User: The target is a response regulator from Saccharicrinis aurantiacus, possibly a single domain of it.

Target sequence: MKKVLIVEDAMDSRVAMSKVLSKFNIEVLEAENGREAWDIIIKHHPHLILMDVHIPEIDGLDILKEMKAEWIETPVVMLSGDESTTIRESCFILGAKQFINKPIRANDLKNIVNEYI

Starting minibinder: SEEEREEERERLREEIRELGRRLRELRRRYLNPEQLDAYVELVLMIKEGPDEARRREEEVVRALARVIGSEERARELVELALEAAERQEEIRRL

Here is the predicted structure of the unmutated complex.
Amino acid sequence: MKKVLIVEDAMDSRVAMSKVLSKFNIEVLEAENGREAWDIIIKHHPHLILMDVHIPEIDGLDILKEMKAEWIETPVVMLSGDESTTIRESCFILGAKQFINKPIRANDLKNIVNEYI
Amino acid sequence: SEEEREEERERLREEIRELGRRLRELRRRYLNPEQLDAYVELVLMIKEGPDEARRREEEVVRALARVIGSEERARELVELALEAAERQEEIRRL
Repeated sequence: MKKVLIVEDAMDSRVAMSKVLSKFNIEVLEAENGREAWDIIIKHHPHLILMDVHIPEIDGLDILKEMKAEWIETPVVMLSGDESTTIRESCFILGAKQFINKPIRANDLKNIVNEYI
Repeated sequence: SEEEREEERERLREEIRELGRRLRELRRRYLNPEQLDAYVELVLMIKEGPDEARRREEEVVRALARVIGSEERARELVELALEAAERQEEIRRL
């Protein structure tokens, strides 16, 4: 079964995304900070990561950097509130597949799952 | 068959994960944060052209060695990164 990791510190947002994703034949993993996210990435090897740019402990950009450094090729879709062009460009340079402005809609999640799972 | 190809893809992914684990151990010993940034830039370059990077391996090693101060350490990192890139390319071809 394919695994999708959601990295989001806001509980309401995380629950909403999990509800939408529960309709697919996938296992949903959740992290509310960067350290927890990193532990899940190296232990469980998710097949897709949905990650907020700004999360506690280890920032989303730093997670992308660490994944690159260890040759972890899991597709990452970055979620953001209102980010500079520089942050957006940095995410793509570090290998992010998409950058989506929050709030993320159910149709966005469906399209992401269909593309990467 | 597609089942055989998917089994081979998964085997290659497992090999890449092991190479990544080894890279984590080495980078923690060899690189400070500023040097990690330089290593990541080199990884991006390798991914853009893995065959070219392999053909020019000595140039790639020298470039990293100038940043980290050790040709031996640079070669270790570059060789593992090239191995990972080659396996990723093999997955792409399946």

All structures and binding effects here are computed predictions, with no experimental test behind them.

What happens with binder Tyr39 to Phe, in helix 2?

Model: Computed binding goes up. The starting design has no reliable placement on the target, whereas this variant settles with Phe39 against target Ala69. Only a hydroxyl is removed, so a purely nonpolar ring probably suits the alanine's methyl group better. This variant becomes the parent, the design that further replacements are made on and compared with.

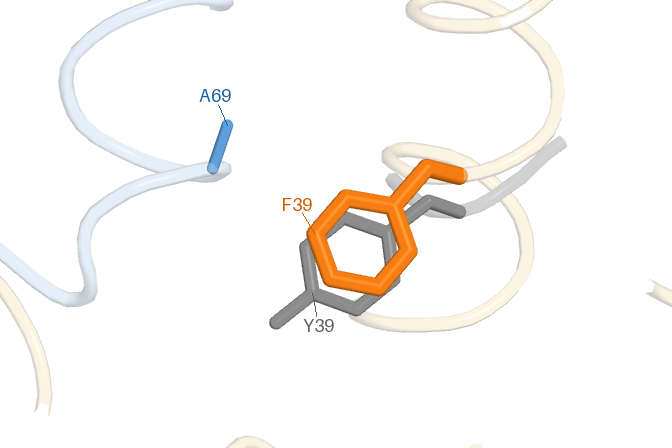
Binder Tyr39 to Phe beside target Ala69, with the old side chain gray, the new one orange and the target blue. The close-ups each come from a single predicted structure, whose polar contacts are dashed; the text goes by what most predictions agree on, which may be fewer bonds.

User: What about Val40 to Trp in helix 2, with Ala84 to Met in helix 4?

Model: The pair is predicted to weaken binding greatly. In the parent, Val40 rests on target Lys68 and Ala84 on target Trp71, but the variant has no dependable pose. Both side chains grow, which suggests crowding, though either could be responsible.

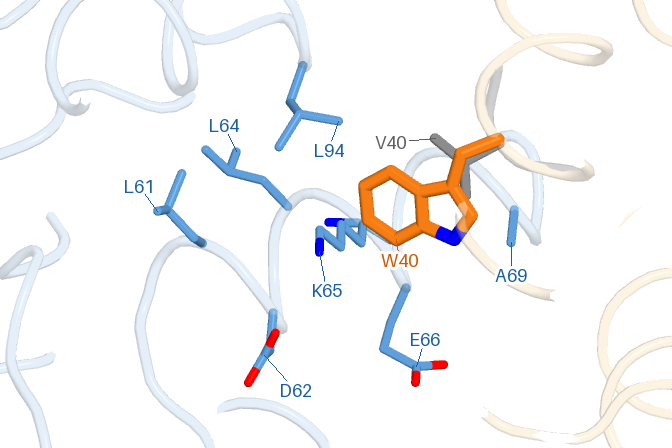
Binder Val40 to Trp, laid onto the parent's pose, near target residues including Leu64, Lys65, Ala69 and Leu94.

User: And Phe39 to Tyr together with Val43 to Tyr, both in helix 2?

Model: This variant is far inferior by the score. The parent's Phe39 meets target Ala69, and its Val43 lies against target Lys68 and Trp71. With both tyrosines, the binder's placement becomes uncertain. The starting design already has that problem with Tyr39, so Tyr43 cannot be judged separately.

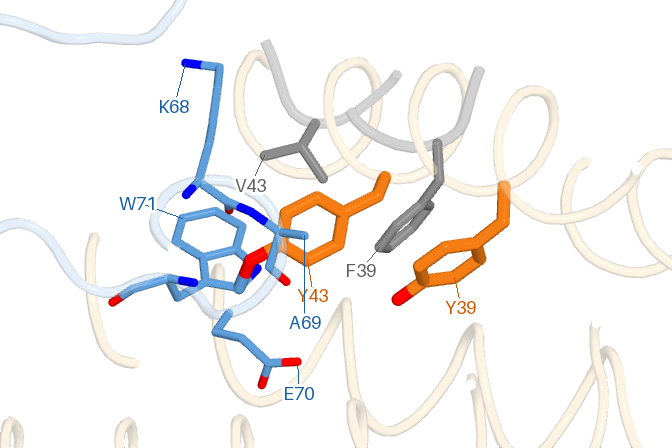
Binder Val43 to Tyr and Phe39 to Tyr, with target Lys68, Ala69, Glu70 and Trp71.

User: What does Ala84 to Leu do alone?

Model: Computed binding drops sharply. Alanine puts just a methyl group against the ring of target Trp71, and with leucine no convincing complex forms. There seems to be little room between helix 4 and that ring.

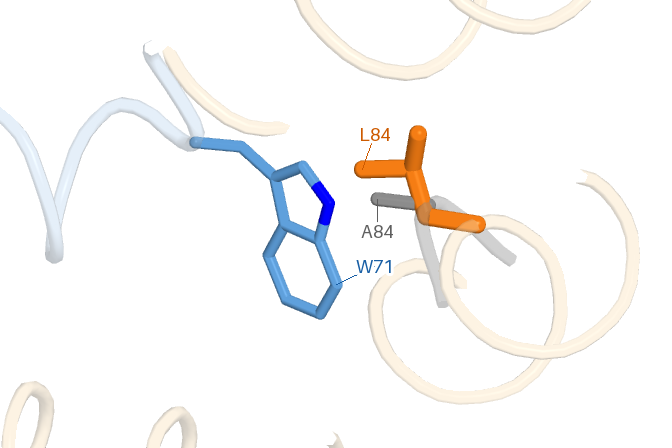
Binder Ala84 to Leu beside target Trp71.

User: How do Arg24 to Tyr in helix 1 and Asp37 to His in helix 2 fare?

Model: They are predicted to be very harmful together. Arg24 lies against target Ile42 and Glu70 and forms a salt bridge with the latter, while Asp37 pairs with target Lys65. The variant lacks a settled pose, plausibly because both complementary charges are gone.

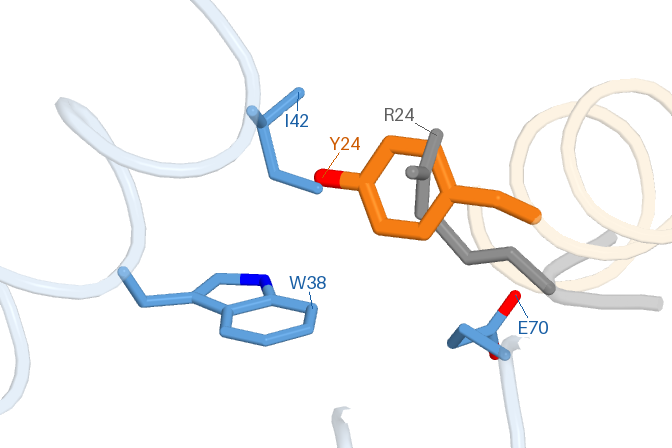
Binder Arg24 to Tyr, with target Trp38, Ile42 and Glu70.

User: What about Gly20 to His in helix 1, plus Val40 to Glu?

Model: The variant is predicted to bind much worse. In the parent, Gly20 only grazes target Glu70 and Val40 leans on target Lys68; afterward, the binder cannot be placed reliably. Histidine adds bulk where there was no side chain, and glutamate puts a charge into a nonpolar contact. Either might disrupt the fit.

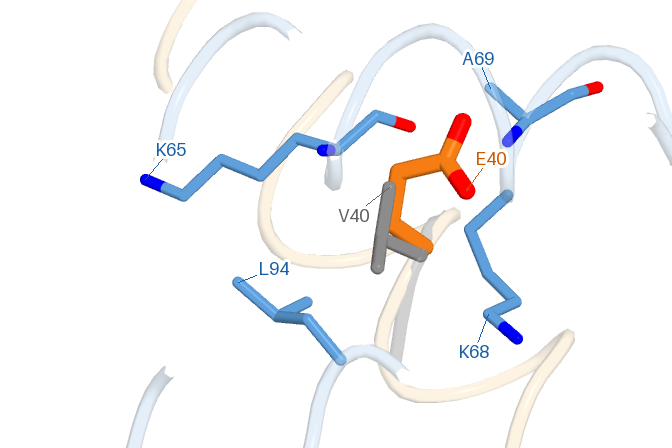
Binder Val40 to Glu, laid onto the parent's pose, with target Lys65, Lys68, Ala69 and Leu94.

User: What follows from Phe39 to Asn?

Model: Computed binding goes far down. The ring that covers target Ala69 gives way to a small polar amide, and the pose becomes uncertain. Taken with the tyrosine result, this suggests a need for a hydrophobic side chain without a polar tip.

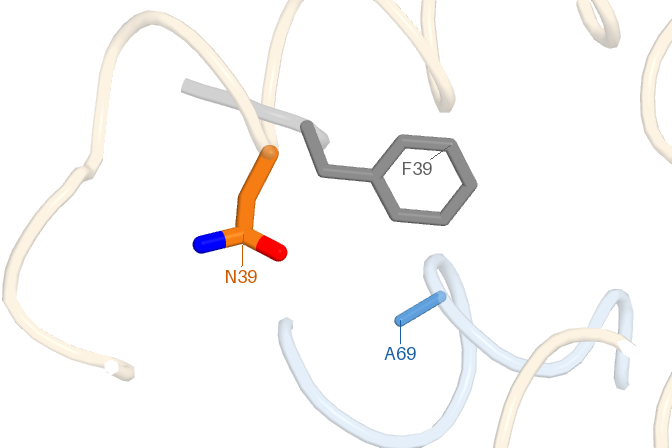
Binder Phe39 to Asn, laid onto the parent's pose, beside target Ala69.

User: And Arg27 to Gly, in helix 1?

Model: That is predicted to weaken binding severely. Arg27 forms salt bridges with target Glu66 and Glu70 and also lies along Glu70. The glycine variant has no trustworthy pose, probably because it loses that charge pairing, and glycine may also loosen the helix.

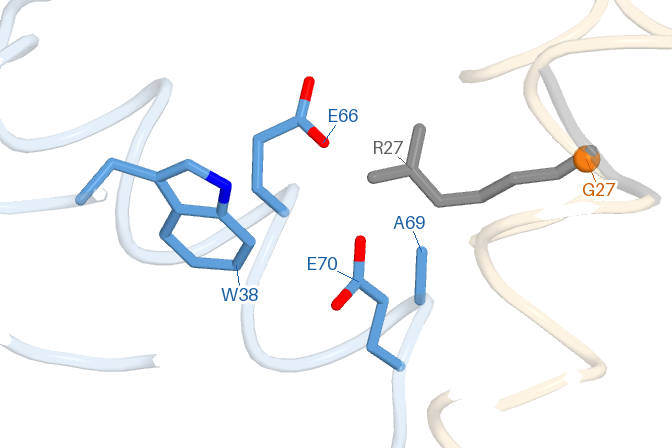
Binder Arg27 to Gly, laid onto the parent's pose, with target Trp38, Glu66, Ala69 and Glu70.

User: How does Arg27 to Trp compare with the parent?

Model: It is far inferior by the score. Tryptophan offers plenty of surface but cannot replace the salt bridges to target Glu66 and Glu70, and no clear pose emerges. Since both a tiny and a large neutral residue fare badly, the positive charge is likely what matters.

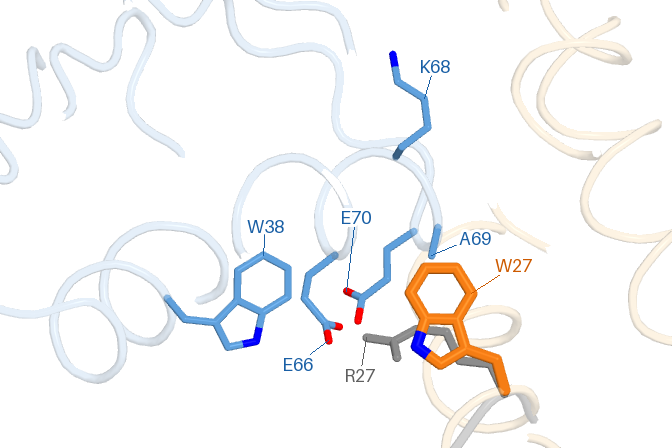
Binder Arg27 to Trp, laid onto the parent's pose, with target Trp38, Glu66, Ala69 and Glu70.

User: What about Leu44 to Ile in helix 2, with Ala81 to Asn in helix 4?

Model: The pair is predicted to strengthen binding greatly. Ile44 sits against target Lys68, as leucine did. Ala81 hardly reaches target Trp71, whereas Asn81 forms a hydrogen bond to it. That bond is a plausible explanation, but isoleucine's different branching may contribute too. Both replacements join Phe39 in the new parent.

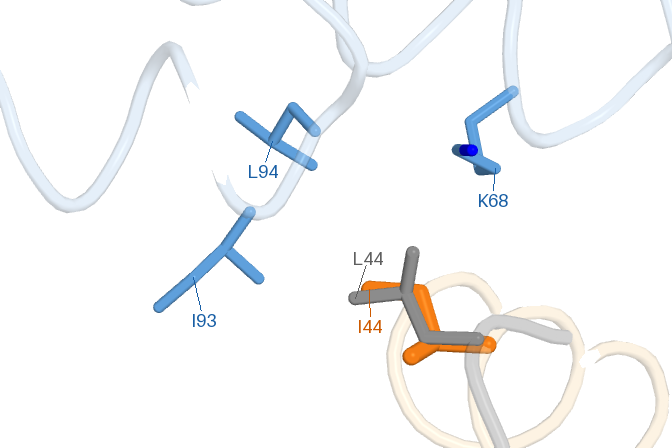
Binder Leu44 to Ile, with target Lys68, Ile93 and Leu94.

User: What happens with Leu23 to Val in helix 1, plus Ala84 to Ile?

Model: Computed binding goes down. Leu23 brushes target Ala69 and Trp71, while the shorter valine brushes only Ala69. Ile84 keeps alanine's contact with Trp71, and binder Ile46 and Asn81 gain packing on that residue, but binder Arg27 stops lying against target Glu70. The extra bulk may shift the interface unfavorably, though the valine could also be responsible.

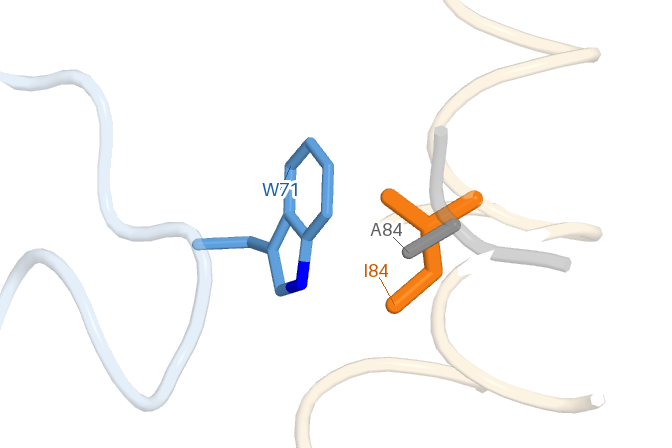
Binder Ala84 to Ile beside target Trp71.

User: And Arg24 to Ser with Ala84 to Gly?

Model: This variant is predicted to bind worse. Ser24 touches target Glu70 and hydrogen bonds to it, but the salt bridge and the contact with target Ile42 are gone. Gly84 scarcely meets target Trp71, and binder Val43 loses its packing there as well. Both sites give something up, so the cost may be shared.

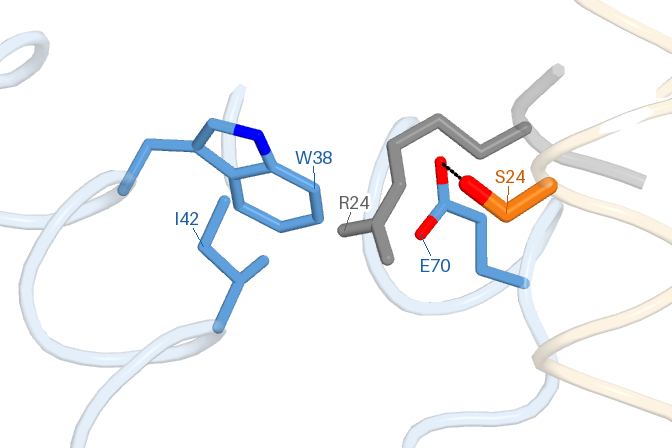
Binder Arg24 to Ser, with target Trp38, Ile42 and Glu70.

User: How about Leu36 to Phe in helix 2 and Leu64 to Phe in helix 3?

Model: The variant is superior by the score. Leu36 only skims target Lys65, Glu66 and Ala69, while the broader Phe36 ring presses against them. Binder position 64 has no lasting target contact with either side chain. Elsewhere, binder Ile46 gains packing on target Trp71 and binder Gln88 on target Glu73, while binder Arg27 and Val40 lose theirs on target Glu70 and Lys65, respectively. Phe36 looks the likelier contributor, but no variant isolates it. Both replacements are carried into the parent.

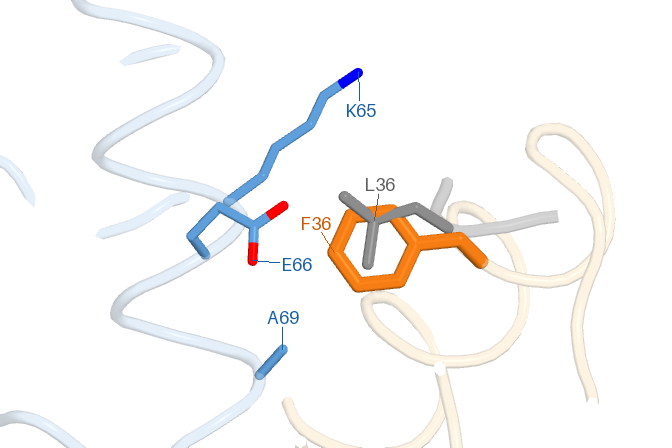
Binder Leu36 to Phe, with target Lys65, Glu66 and Ala69.

User: What do Gly49 to Asn in a loop and Gln88 to Leu in helix 4 do?

Model: Computed binding stays about the same, and the parent is kept. Binder position 49 makes no persistent target contact before or after. Leu88 lies against target Trp71 and Glu73 just as glutamine does, so that contact seems not to need the amide.

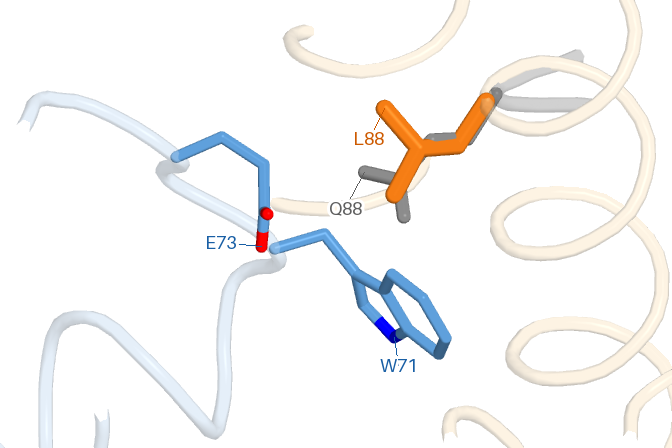
Binder Gln88 to Leu, with target Trp71 and Glu73.

User: And Gln88 to Leu with Glu83 to Gln, also in helix 4?

Model: The pair is predicted to be harmless, with no real gain, so neither is adopted. Leu88 again preserves the contacts with target Trp71 and Glu73. Binder position 83 does not steadily engage the target, charged or neutral.

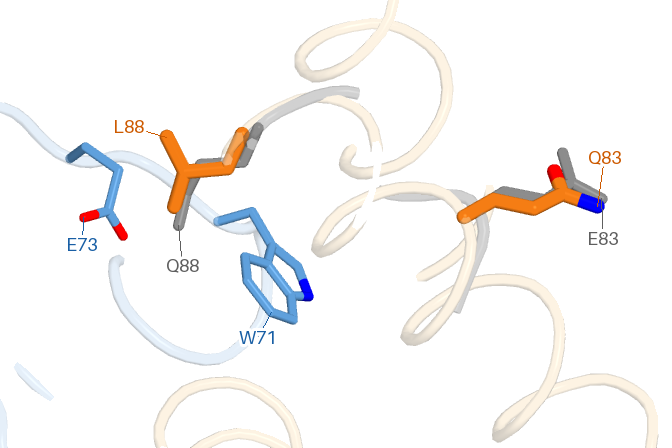
Binder Gln88 to Leu and Glu83 to Gln, with target Trp71 and Glu73.

User: What is the effect of Val43 to Phe?

Model: It is predicted to weaken binding greatly. Phenylalanine still touches target Lys68 and Trp71, as valine does, but binder Val40 and Ile44 both lose their hold on Lys68. The larger ring probably props its helix 2 neighbors away from the target.

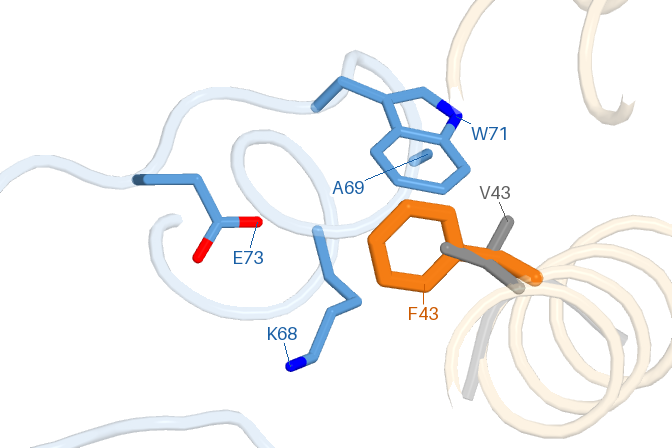
Binder Val43 to Phe, with target Lys68, Ala69, Trp71 and Glu73.

User: What about Glu34 to Ala, in helix 2?

Model: Computed binding is essentially unchanged, and the parent stays. Neither side chain makes a stable target contact, which likely explains why this charge is dispensable.

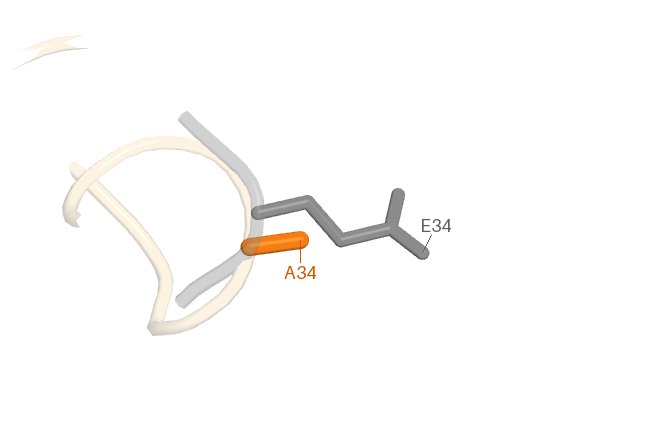
Binder Glu34 to Ala, with no target residue close enough to be drawn.

User: And Asp37 to Gln with Val40 to Asp?

Model: The variant is predicted to bind far worse. Gln37 gives up aspartate's salt bridge to target Lys65. Asp40 loses valine's packing on target Lys68 and only grazes target Lys65 and Ala69. Binder Phe36 also comes away from target Lys65 and Glu66, and binder Arg27 from target Ala69. An acid one helical turn along apparently cannot stand in for the original salt bridge and nonpolar contact.

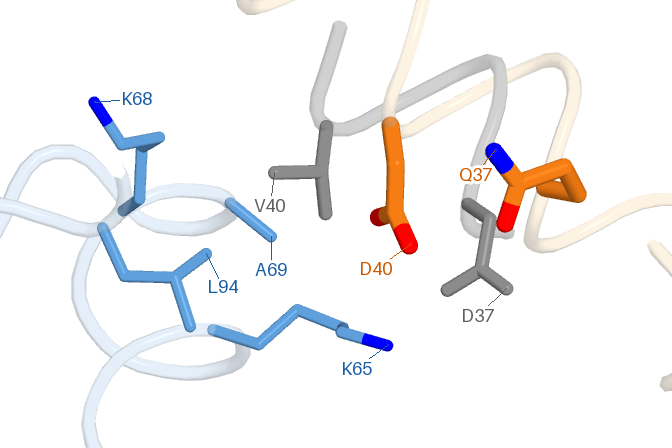
Binder Val40 to Asp and Asp37 to Gln, with target Lys65, Lys68, Ala69 and Leu94.

User: Which design comes out best overall?

Model: It is the parent carrying Leu36 to Phe, Tyr39 to Phe, Leu44 to Ile, Leu64 to Phe and Ala81 to Asn. It is predicted to bind far better than the starting design, and its interface is modeled with confidence.

Final sequence: SEEEREEERERLREEIRELGRRLRELRRRYLNPEQFDAFVELVIMIKEGPDEARRREEEVVRAFARVIGSEERARELVELNLEAAERQEEIRRL

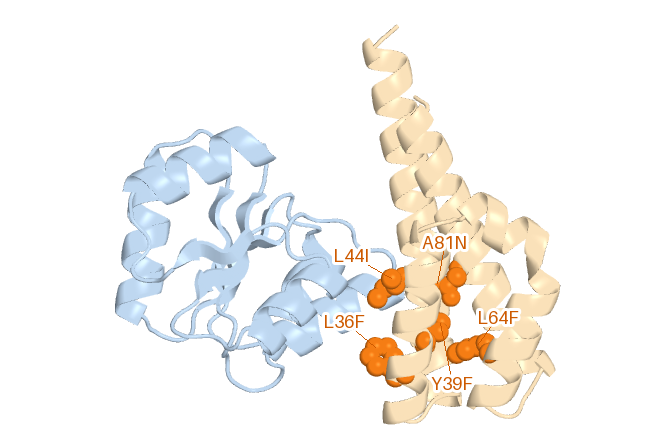
The whole final complex, with the target pale blue, the binder pale orange and side chains that differ from the start as orange spheres.

User: What does this target want from a binder?

Model: The predictions favor a snug, mostly nonpolar center with complementary charges around it. On binder helix 2, Phe36 and Phe39 cover target Ala69, while the aliphatic Val40, Val43 and Ile44 rest on target Lys68, presumably along its hydrocarbon stretch. Target Trp71 is surrounded by binder Val43, Ile46, Lys47, Ala84, Ala85 and Gln88, with a hydrogen bond from Asn81.

Around that center, binder Arg24, Arg27 and Arg28 pair with the acidic patch of target Glu66 and Glu70. Binder Asp37 pairs with target Lys65 and binder Lys47 with target Glu73, while binder Arg17 hydrogen bonds to target His45.

Single replacements argue against polar groups at binder position 39, extra bulk at 43 or 84, and loss of the charge at 27. Paired replacements suggest, less firmly, keeping Gly20, Leu23, Arg24, Asp37 and Val40. Positions 34, 49, 83 and 88 tolerate the changes tried. Overall, the predictions favor nonpolar rings at 36 and 39, compact nonpolar side chains at 40, 43 and 84, and intact salt bridges beside them.